The binder covered a patch of the major curlin subunit, the building block of bacterial curli fibres, where a row of short loops met the neighbouring strands. The loops offered exposed hydrophobic side chains, small residues and backbone groups, while the strands added more hydrophobic surface and positively charged arginines.

The target's sequence was: MKLWKIMAVSALVFSGSSMASGFGYGGGPSTPVFQTTNWHEELQIYQEGSLNLANATQTSAQNSLTTVNQHGNANVASSNQVGDRSLLDIHQAGNFNRADALQSGDKSKLLISQSGTANYANATQSASGSLANIVQVGTANRAYASQQ

The starting design, a 71-residue minibinder, was: DEYKRADDELMERLRDPDIPAEEIIELARRAMEALVRLKGAEEPFEFPFEAHGRTFLVRYEKGKGVEVTEE

Predicted starting complex, target first:
């Protein structure tokens, strides 16, 4: 058996609703086989610190992964992933960082990394086969990205 | 939304590197109070943050509220 993902959800901050869980349990042969298909959505949220808020939604996003990692305090991440075989990854380290992401293209990667204080990122990716990468370090940086 | 407005104001005002420390303190306090109300936080916490080379401490305790001070 091979476990490709670790799902850990902090009980501290999770206020969103998920349209689907990408983590599934399946019965297989006599060994634990977690999935019988590769058309599952996967949503991973990891939170460390105080008052971090993640609101991540996946809608009909087959074989797609959303990962939100928040380290520090009062970081806010909001994401909406609509699209197959796509990766949406938000990483926040520090305090008061905010990320808003919308990904609707297929086979695309949308990456947001914020380190510091009060950085804001807003990314919209509707293009397929595309990569959007926002990296912010410091205080009060603002980034707006659009791929169509 | 109370939190979004408070957070937006903090983020906008922090773009000014000459912002007075007392303004950072008040804006951070308001944003944190709004976030505590939104989450319904029960456990006390404290953490530092840095802005423009200055360090501040956020403290929360249920019943006492949010306090922000410069260190």
């Amino acid at each position: 058996m091979k476990l490709w993902k670790i799902m850990a959800v902090s009980a501290l901050v999770f206020s969103g609703s998920s349209m689907a869980s990408g983590f599934g349990y399946g019965g297989g042969p006599s060994t634990p086989v977690f999935q019988t298909t590769n058309w599952h959505e996967e949503l991973q949220i990891y939170q460390e610190g105080s008052l971090n808020l993640a609101n991540a939604t996946q809608t009909s996003a087959q074989n797609s992964l959303t990962t939100v990692n928040q380290h520090g305090n009062a970081n806010v991440a909001s994401s909406n992933q609509v699209g197959d075989r796509s990766l949406l990854d938000i990483h926040q380290a520090g305090n008061f960082n905010r990320a808003d992401a919308l990904q609707s293209g297929d086979k695309s990667k949308l990456l947001i990394s914020q380190s510091g204080t009060a950085n804001y990122a807003n990314a919209t990716q509707s293009a397929s086969g595309s990569l959007a990468n926002i990296v912010q370090v410091g205080t009060a940086n603002r980034a707006y990205a659009s791929q169509q | 939304d109370e939190y979004k407005r408070a957070d937006d104001e903090l983020m906008e005002r922090l773009r000014d590197p000459d912002i007075p420390a007392e303004e950072i303190i008040e804006l951070a306090r308001r944003a944190m109070e709004a976030l505590v109300r939104l989450k319904g936080a029960e456990e006390p916490f404290e953490f530092p943050f840095e802005a423009h080379g200055r360090t501040f401490l956020v403290r929360y305790e249920k019943g006492k509220g949010v306090e922000v001070t410069e260190e």

All the structures and outcomes here were computed, with effects judged at the predicted interface, and none was measured. The binder met the target with two helices and a strand. Each round mutated the best design so far, called the baseline, and was compared with it.

The first round was Leu35Tyr/Glu50Tyr. In the binder's second helix, Leu35 had packed against the target's Leu51 and Ala74, while Glu50, in the binder's strand, had made a backbone hydrogen bond to the target's Thr117. Carrying both tyrosines, the binder was predicted to bind far less readily, and the baseline stayed. No reliable pose emerged, so there were no new contacts to read. Tyrosine can make the same backbone bond as glutamate, which casts some suspicion on crowding at position 35, but the mutations were not separated.

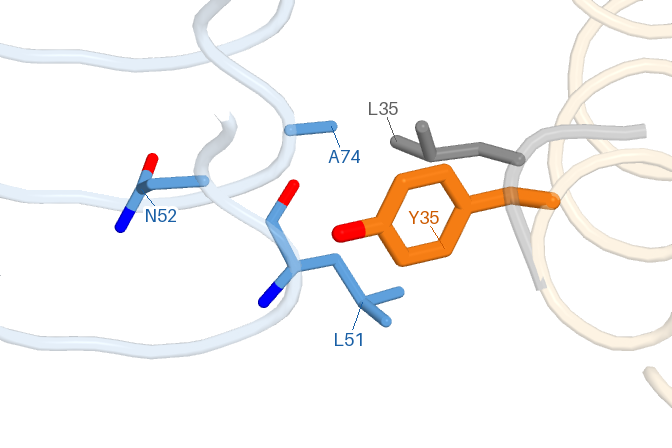
Leu35Tyr beside the target's Leu51, Asn52 and Ala74, with the old side chain in gray, the new one in orange and target residues in blue. Dashes in these pictures mark polar contacts in a single prediction; the text follows the consensus of the predictions, so the two can differ.

Next came Met11Ser/His52Ser. Met11, in the first helix, had lain against the target's Arg98, Ala118 and Tyr120, and the binder's loop residue His52 had only grazed the target's Thr139. With these serines, the modelled association seemed to deteriorate, and they were dropped. The complex could not be placed with confidence. Small, polar serine probably could not replace methionine's hydrophobic packing, although the loop mutation may have contributed.

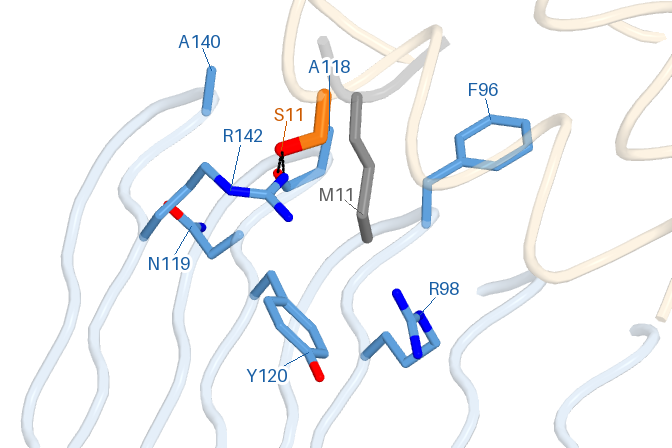
Met11Ser, with target residues including Arg98, Ala118 and Tyr120.

Met11Ile then changed the same methionine alone, at its seat on the target's Arg98, Ala118 and Tyr120. Predicted binding improved, and this became the baseline. Ile11 kept Ala118 and Tyr120 but exchanged Arg98 for Arg142. Elsewhere, the binder's Leu35 reached the target's Val76, and its Lys4 no longer sat near the like charge of Arg98. A compact, branched hydrophobe seemed to fit well here, and the eased repulsion may also have helped.

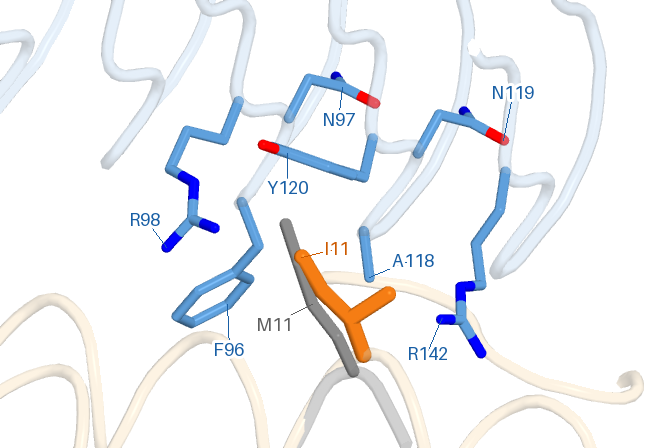
Met11Ile among the target's Arg98, Ala118, Tyr120 and Arg142.

In Leu14Ala/Lys39Arg, the first-helix leucine had rested on the target's Thr139, and the second-helix lysine on its Leu51. Bearing these substitutions, the binder was expected to bind less strongly, so neither was kept. Ala14 merely brushed Thr139 and Ala140. Arg39 packed against the target's Ala8 and Leu51 and hydrogen-bonded to the backbone of its Asn52. The lost leucine packing may have outweighed those additions.

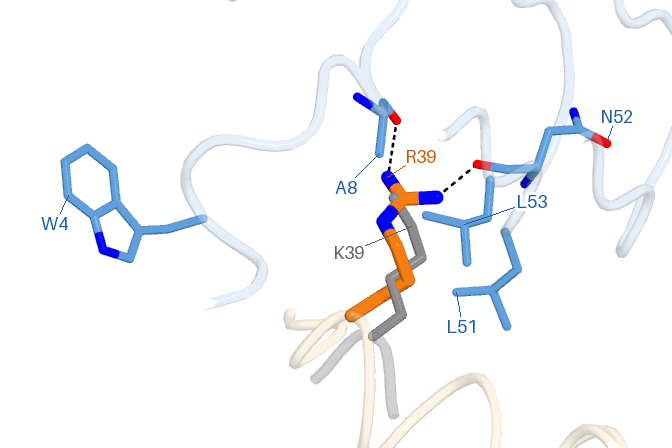
Lys39Arg near the target's Ala8, Leu51, Asn52 and Leu53.

Ile11Val/Lys39Leu followed, replacing an isoleucine that touched the target's Ala118, Tyr120 and Arg142 and the lysine on its Leu51. Applied to the baseline, the pair was predicted to be roughly neutral for binding and was not adopted. Val11 held Ala118 and Arg142 and met Ala140 instead of Tyr120, while Leu39 lay against Leu51 and Leu53. Both sites apparently tolerated these aliphatic side chains, though a gain at one could have hidden a loss at the other.

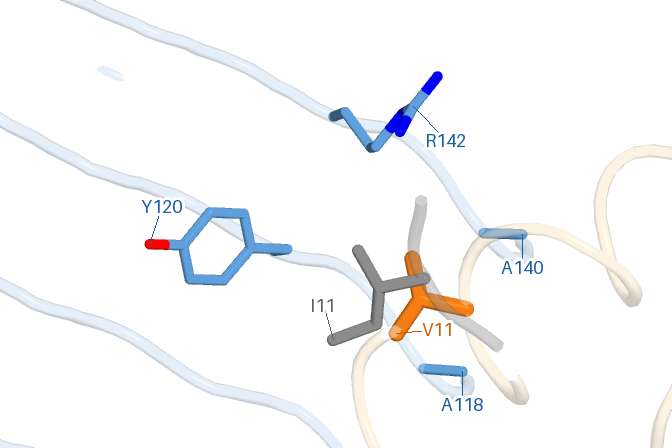
Ile11Val with the target's Ala118, Tyr120, Ala140 and Arg142.

Ile11Trp/Leu35Val altered both helices. Ile11 had sat on the target's Ala118, Tyr120 and Arg142, and Leu35 on its Leu51, Ala74 and Val76. So mutated, the binder was predicted to engage the target much less readily, and the baseline stood. No dependable pose was found. Tryptophan may have been too large for a site that accepted methionine, isoleucine and valine, or valine too short at position 35 and less comfortable in a helix.

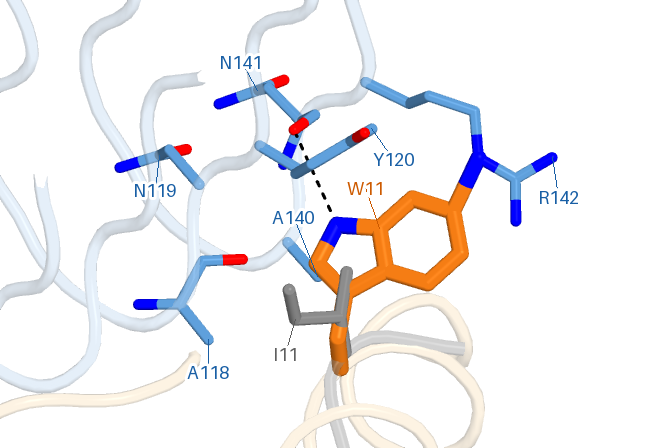
Ile11Trp with target residues including Ala118, Tyr120 and Arg142.

Leu14Gly removed the side chain that had leaned on the target's Thr139. With this mutation alone, the computed association weakened, and the leucine was retained. Gly14 hardly reached Thr139 or Ala140, and a new contact between the binder's Leu10 and the target's Ala118 did not compensate. Glycine also destabilises helices, but the similar result in the round with alanine suggested that this position needed a side chain long enough to reach the loop.

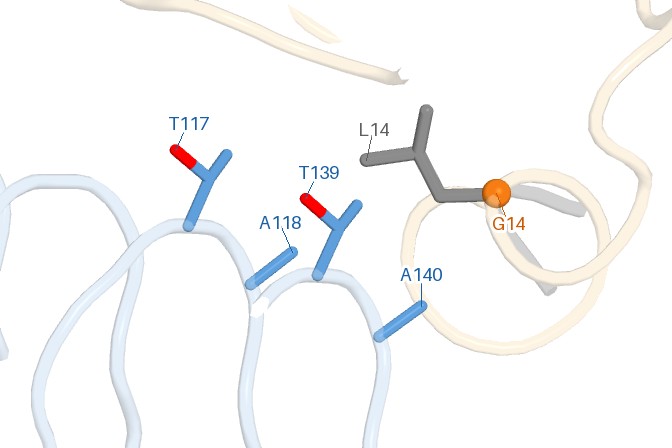
Leu14Gly opposite the target's Thr117, Ala118, Thr139 and Ala140.

Met32His/Lys39Leu lay wholly in the second helix, where Met32 had packed against the target's Leu51, Ala74 and Phe96, and Lys39 against Leu51. Predicted binding worsened sharply, and the pair was discarded. The model gave no trustworthy pose. Because Leu39 had been tolerated earlier, histidine was the likelier cause, its rigid, polar ring perhaps fitting poorly among hydrophobic neighbours.

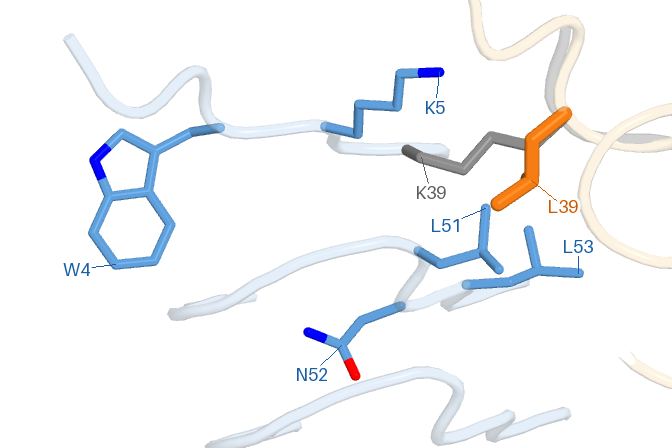
Lys39Leu near target residues including Leu51, Asn52 and Leu53.

The next pair was Leu35Gln/Phe47Ile. Leu35 had covered the target's Leu51, Ala74 and Val76, and Phe47, in the binder's strand, had lain against its Asn73, Asn95 and Phe96. Bearing these substitutions, the binder was expected to bind far less strongly, leaving the baseline in place. Its position on the target was uncertain. Glutamine would have brought an amide into a hydrophobic patch, and isoleucine lacked a broad aromatic face, so either could have been responsible.

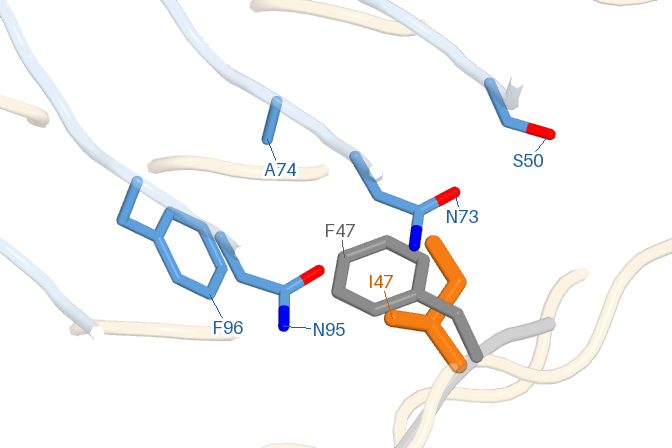
Phe47Ile by the target's Asn73, Asn95 and Phe96.

Glu12Gln/Phe47Val changed a first-helix glutamate that had formed a salt bridge with the target's Arg142, together with the phenylalanine on its Asn73, Asn95 and Phe96. The combination was predicted to be highly detrimental to binding and was set aside. Again no credible pose emerged. Both rounds that replaced Phe47 with a smaller, branched residue had ended this way, hinting that the ring mattered, although a charge was also removed here.

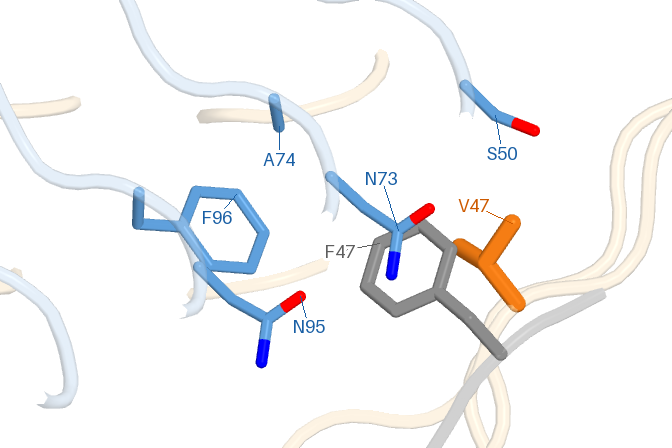
Phe47Val by the target's Asn73, Asn95 and Phe96.

Met32Ala/Lys39Gln returned to the methionine on the target's Leu51, Ala74 and Phe96 and the lysine on its Leu51. Carrying this pair, the binder was predicted to bind much more readily, and it became the baseline. Ala32 touched only Phe96, but the binder's Ala28 and Ala31 now packed against that ring too. Gln39 lay against Leu51 and Leu53 and hydrogen-bonded to the Leu51 backbone. Removing bulk plausibly let the helix settle around Phe96 while glutamine secured it farther along, though the credit could not be divided.

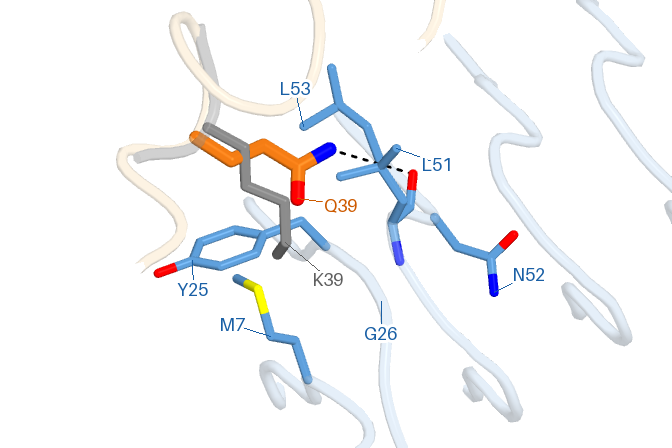
Lys39Gln near the target's Leu51, Asn52 and Leu53, with the old binder superimposed on the new pose.

Leu27Ala/Ala41Ser involved a second-helix residue and a loop residue, neither in steady contact with the target. With these mutations, the modelled association seemed to improve, and both were carried forward. Ala27 still made no lasting contact, Ser41 just grazed the target's Leu51, and the binder's Tyr3 gained packing against the target's Arg98. These modest changes did not clearly explain the result.

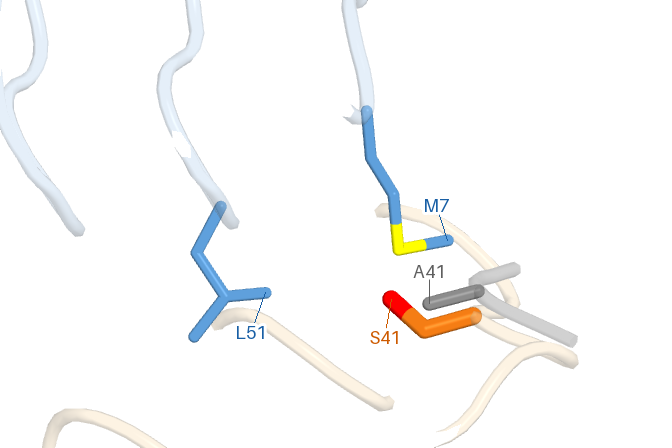
Ala41Ser with the target's Met7 and Leu51.

In Ala32Leu/Phe49Leu, Ala32 had touched the target's Phe96, and the strand residue Phe49 its Asn95 and Phe96. Predicted binding fell steeply, and the baseline was unchanged. Each leucine kept its predecessor's partners, yet the binder's Ala31 and Phe47 both lost Phe96. A larger residue at position 32 may have propped the surfaces apart, consistent with the rounds involving methionine and histidine, but losing the ring at position 49 could also have loosened the fit.

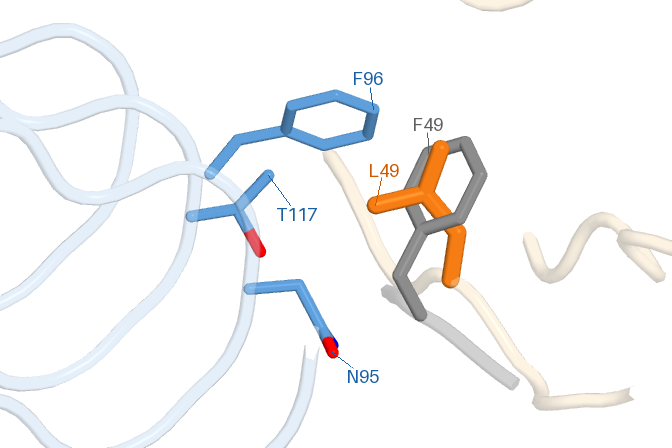
Phe49Leu beside the target's Asn95, Phe96 and Thr117.

Tyr3Asp replaced a tyrosine near the start of the first helix that had packed against the target's Val76 and Arg98. Bearing the aspartate, the binder was expected to bind less strongly, so tyrosine stayed. Asp3 made no steady contact. An acid might have seemed a natural partner for Arg98, but this one was probably too short to reach it and gave up the ring's packing.

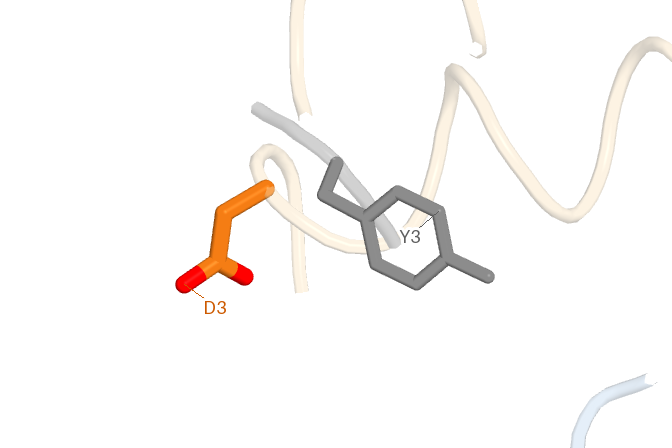
Tyr3Asp, with the old binder superimposed on the new pose and no target residue near enough to draw.

Glu12Gln/Ala28Asp altered the salt bridge to the target's Arg142 and an alanine resting on its Phe96. Applied together, they were predicted to be detrimental to binding and were not kept. Gln12 hydrogen-bonded to Arg142, Asp28 still touched Phe96, and the binder's Phe49 gained the target's Thr117. A carboxylate against a hydrophobic ring was a plausible cost, as was the lost ionic pairing. That a pose survived with Gln12 pointed further toward Phe47Val as the earlier problem, albeit on a different baseline.

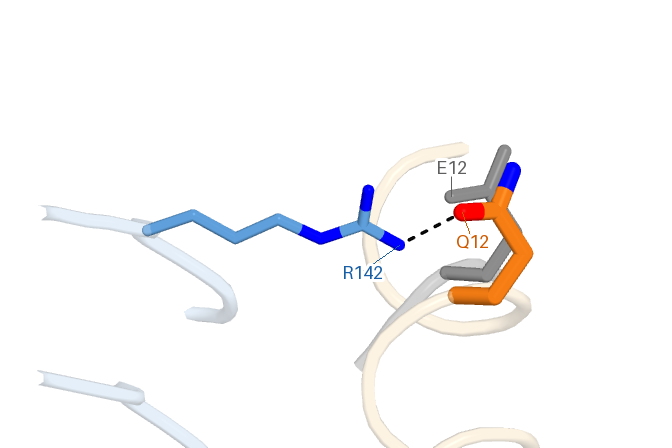
Glu12Gln facing the target's Arg142.

In Arg15Ala/Leu38Ala, the first-helix arginine had packed on the target's Ala140 near the like charge of Arg142, and the second-helix leucine had skimmed its Leu53. With both alanines, the binder was predicted to bind about as before, and the baseline was retained. Ala15 scarcely touched Ala140, and Ala38 had no steady partner. The binder's Asp7 gained packing on the target's Arg98 and its Gln39 bonded to the target's Asn52 backbone, but the salt bridge from Glu12 to Arg142 disappeared. Gains and losses may have cancelled.

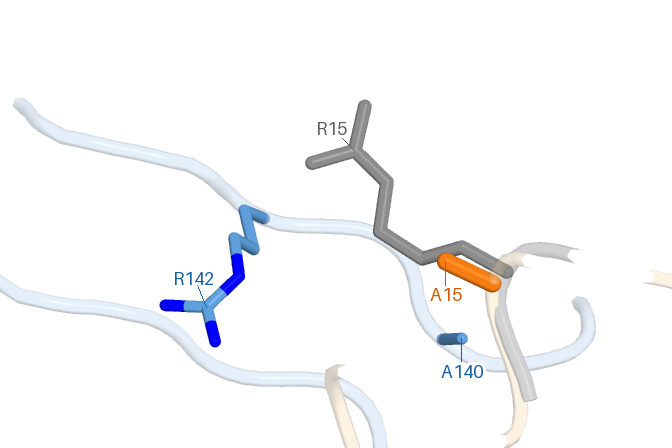
Arg15Ala next to the target's Ala140 and Arg142.

The best design overall was therefore Met11Ile/Leu27Ala/Met32Ala/Lys39Gln/Ala41Ser, which had a confidently modelled interface and was predicted to bind far better than the start.

Its sequence was: DEYKRADDELIERLRDPDIPAEEIIEAARRAAEALVRLQGSEEPFEFPFEAHGRTFLVRYEKGKGVEVTEE

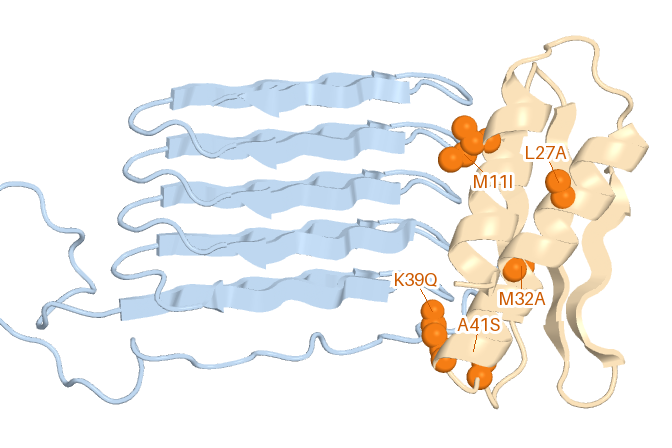
The whole final complex, with the target in pale blue, the binder in pale orange and the side chains that differ from the start as orange spheres.

The predictions favored a close fit around the target's Phe96, with alanines at binder positions 28, 31 and 32 alongside Leu10, Phe47 and Phe49. They also favored a medium-sized hydrophobe at position 11, with isoleucine ahead of methionine, a leucine at 14 reaching the target's Thr139, and a tyrosine at 3 over its Val76 and Arg98. Leucine at 35 covered the target's Leu51, Ala74 and Val76, and every design that replaced it fared far worse, though always with a second mutation present.

Around that packing, the favored design used glutamine at 39 to bond to the target's Leu51 backbone, and the backbone of its own Pro48 and Glu50 to bond to the target's Asn95 and Thr117. Its Asp7 and Asp8 paired with the target's Arg98, and its Glu12 with Arg142, although that last bridge seemed dispensable in one setting. With the caution that most mutations came in pairs, the predictions argued against bulk or charge on the helix face meeting Phe96, very large or small polar residues at 11, shortening the side chains at 3 and 14, and giving up the aromatic rings at 47 and 49.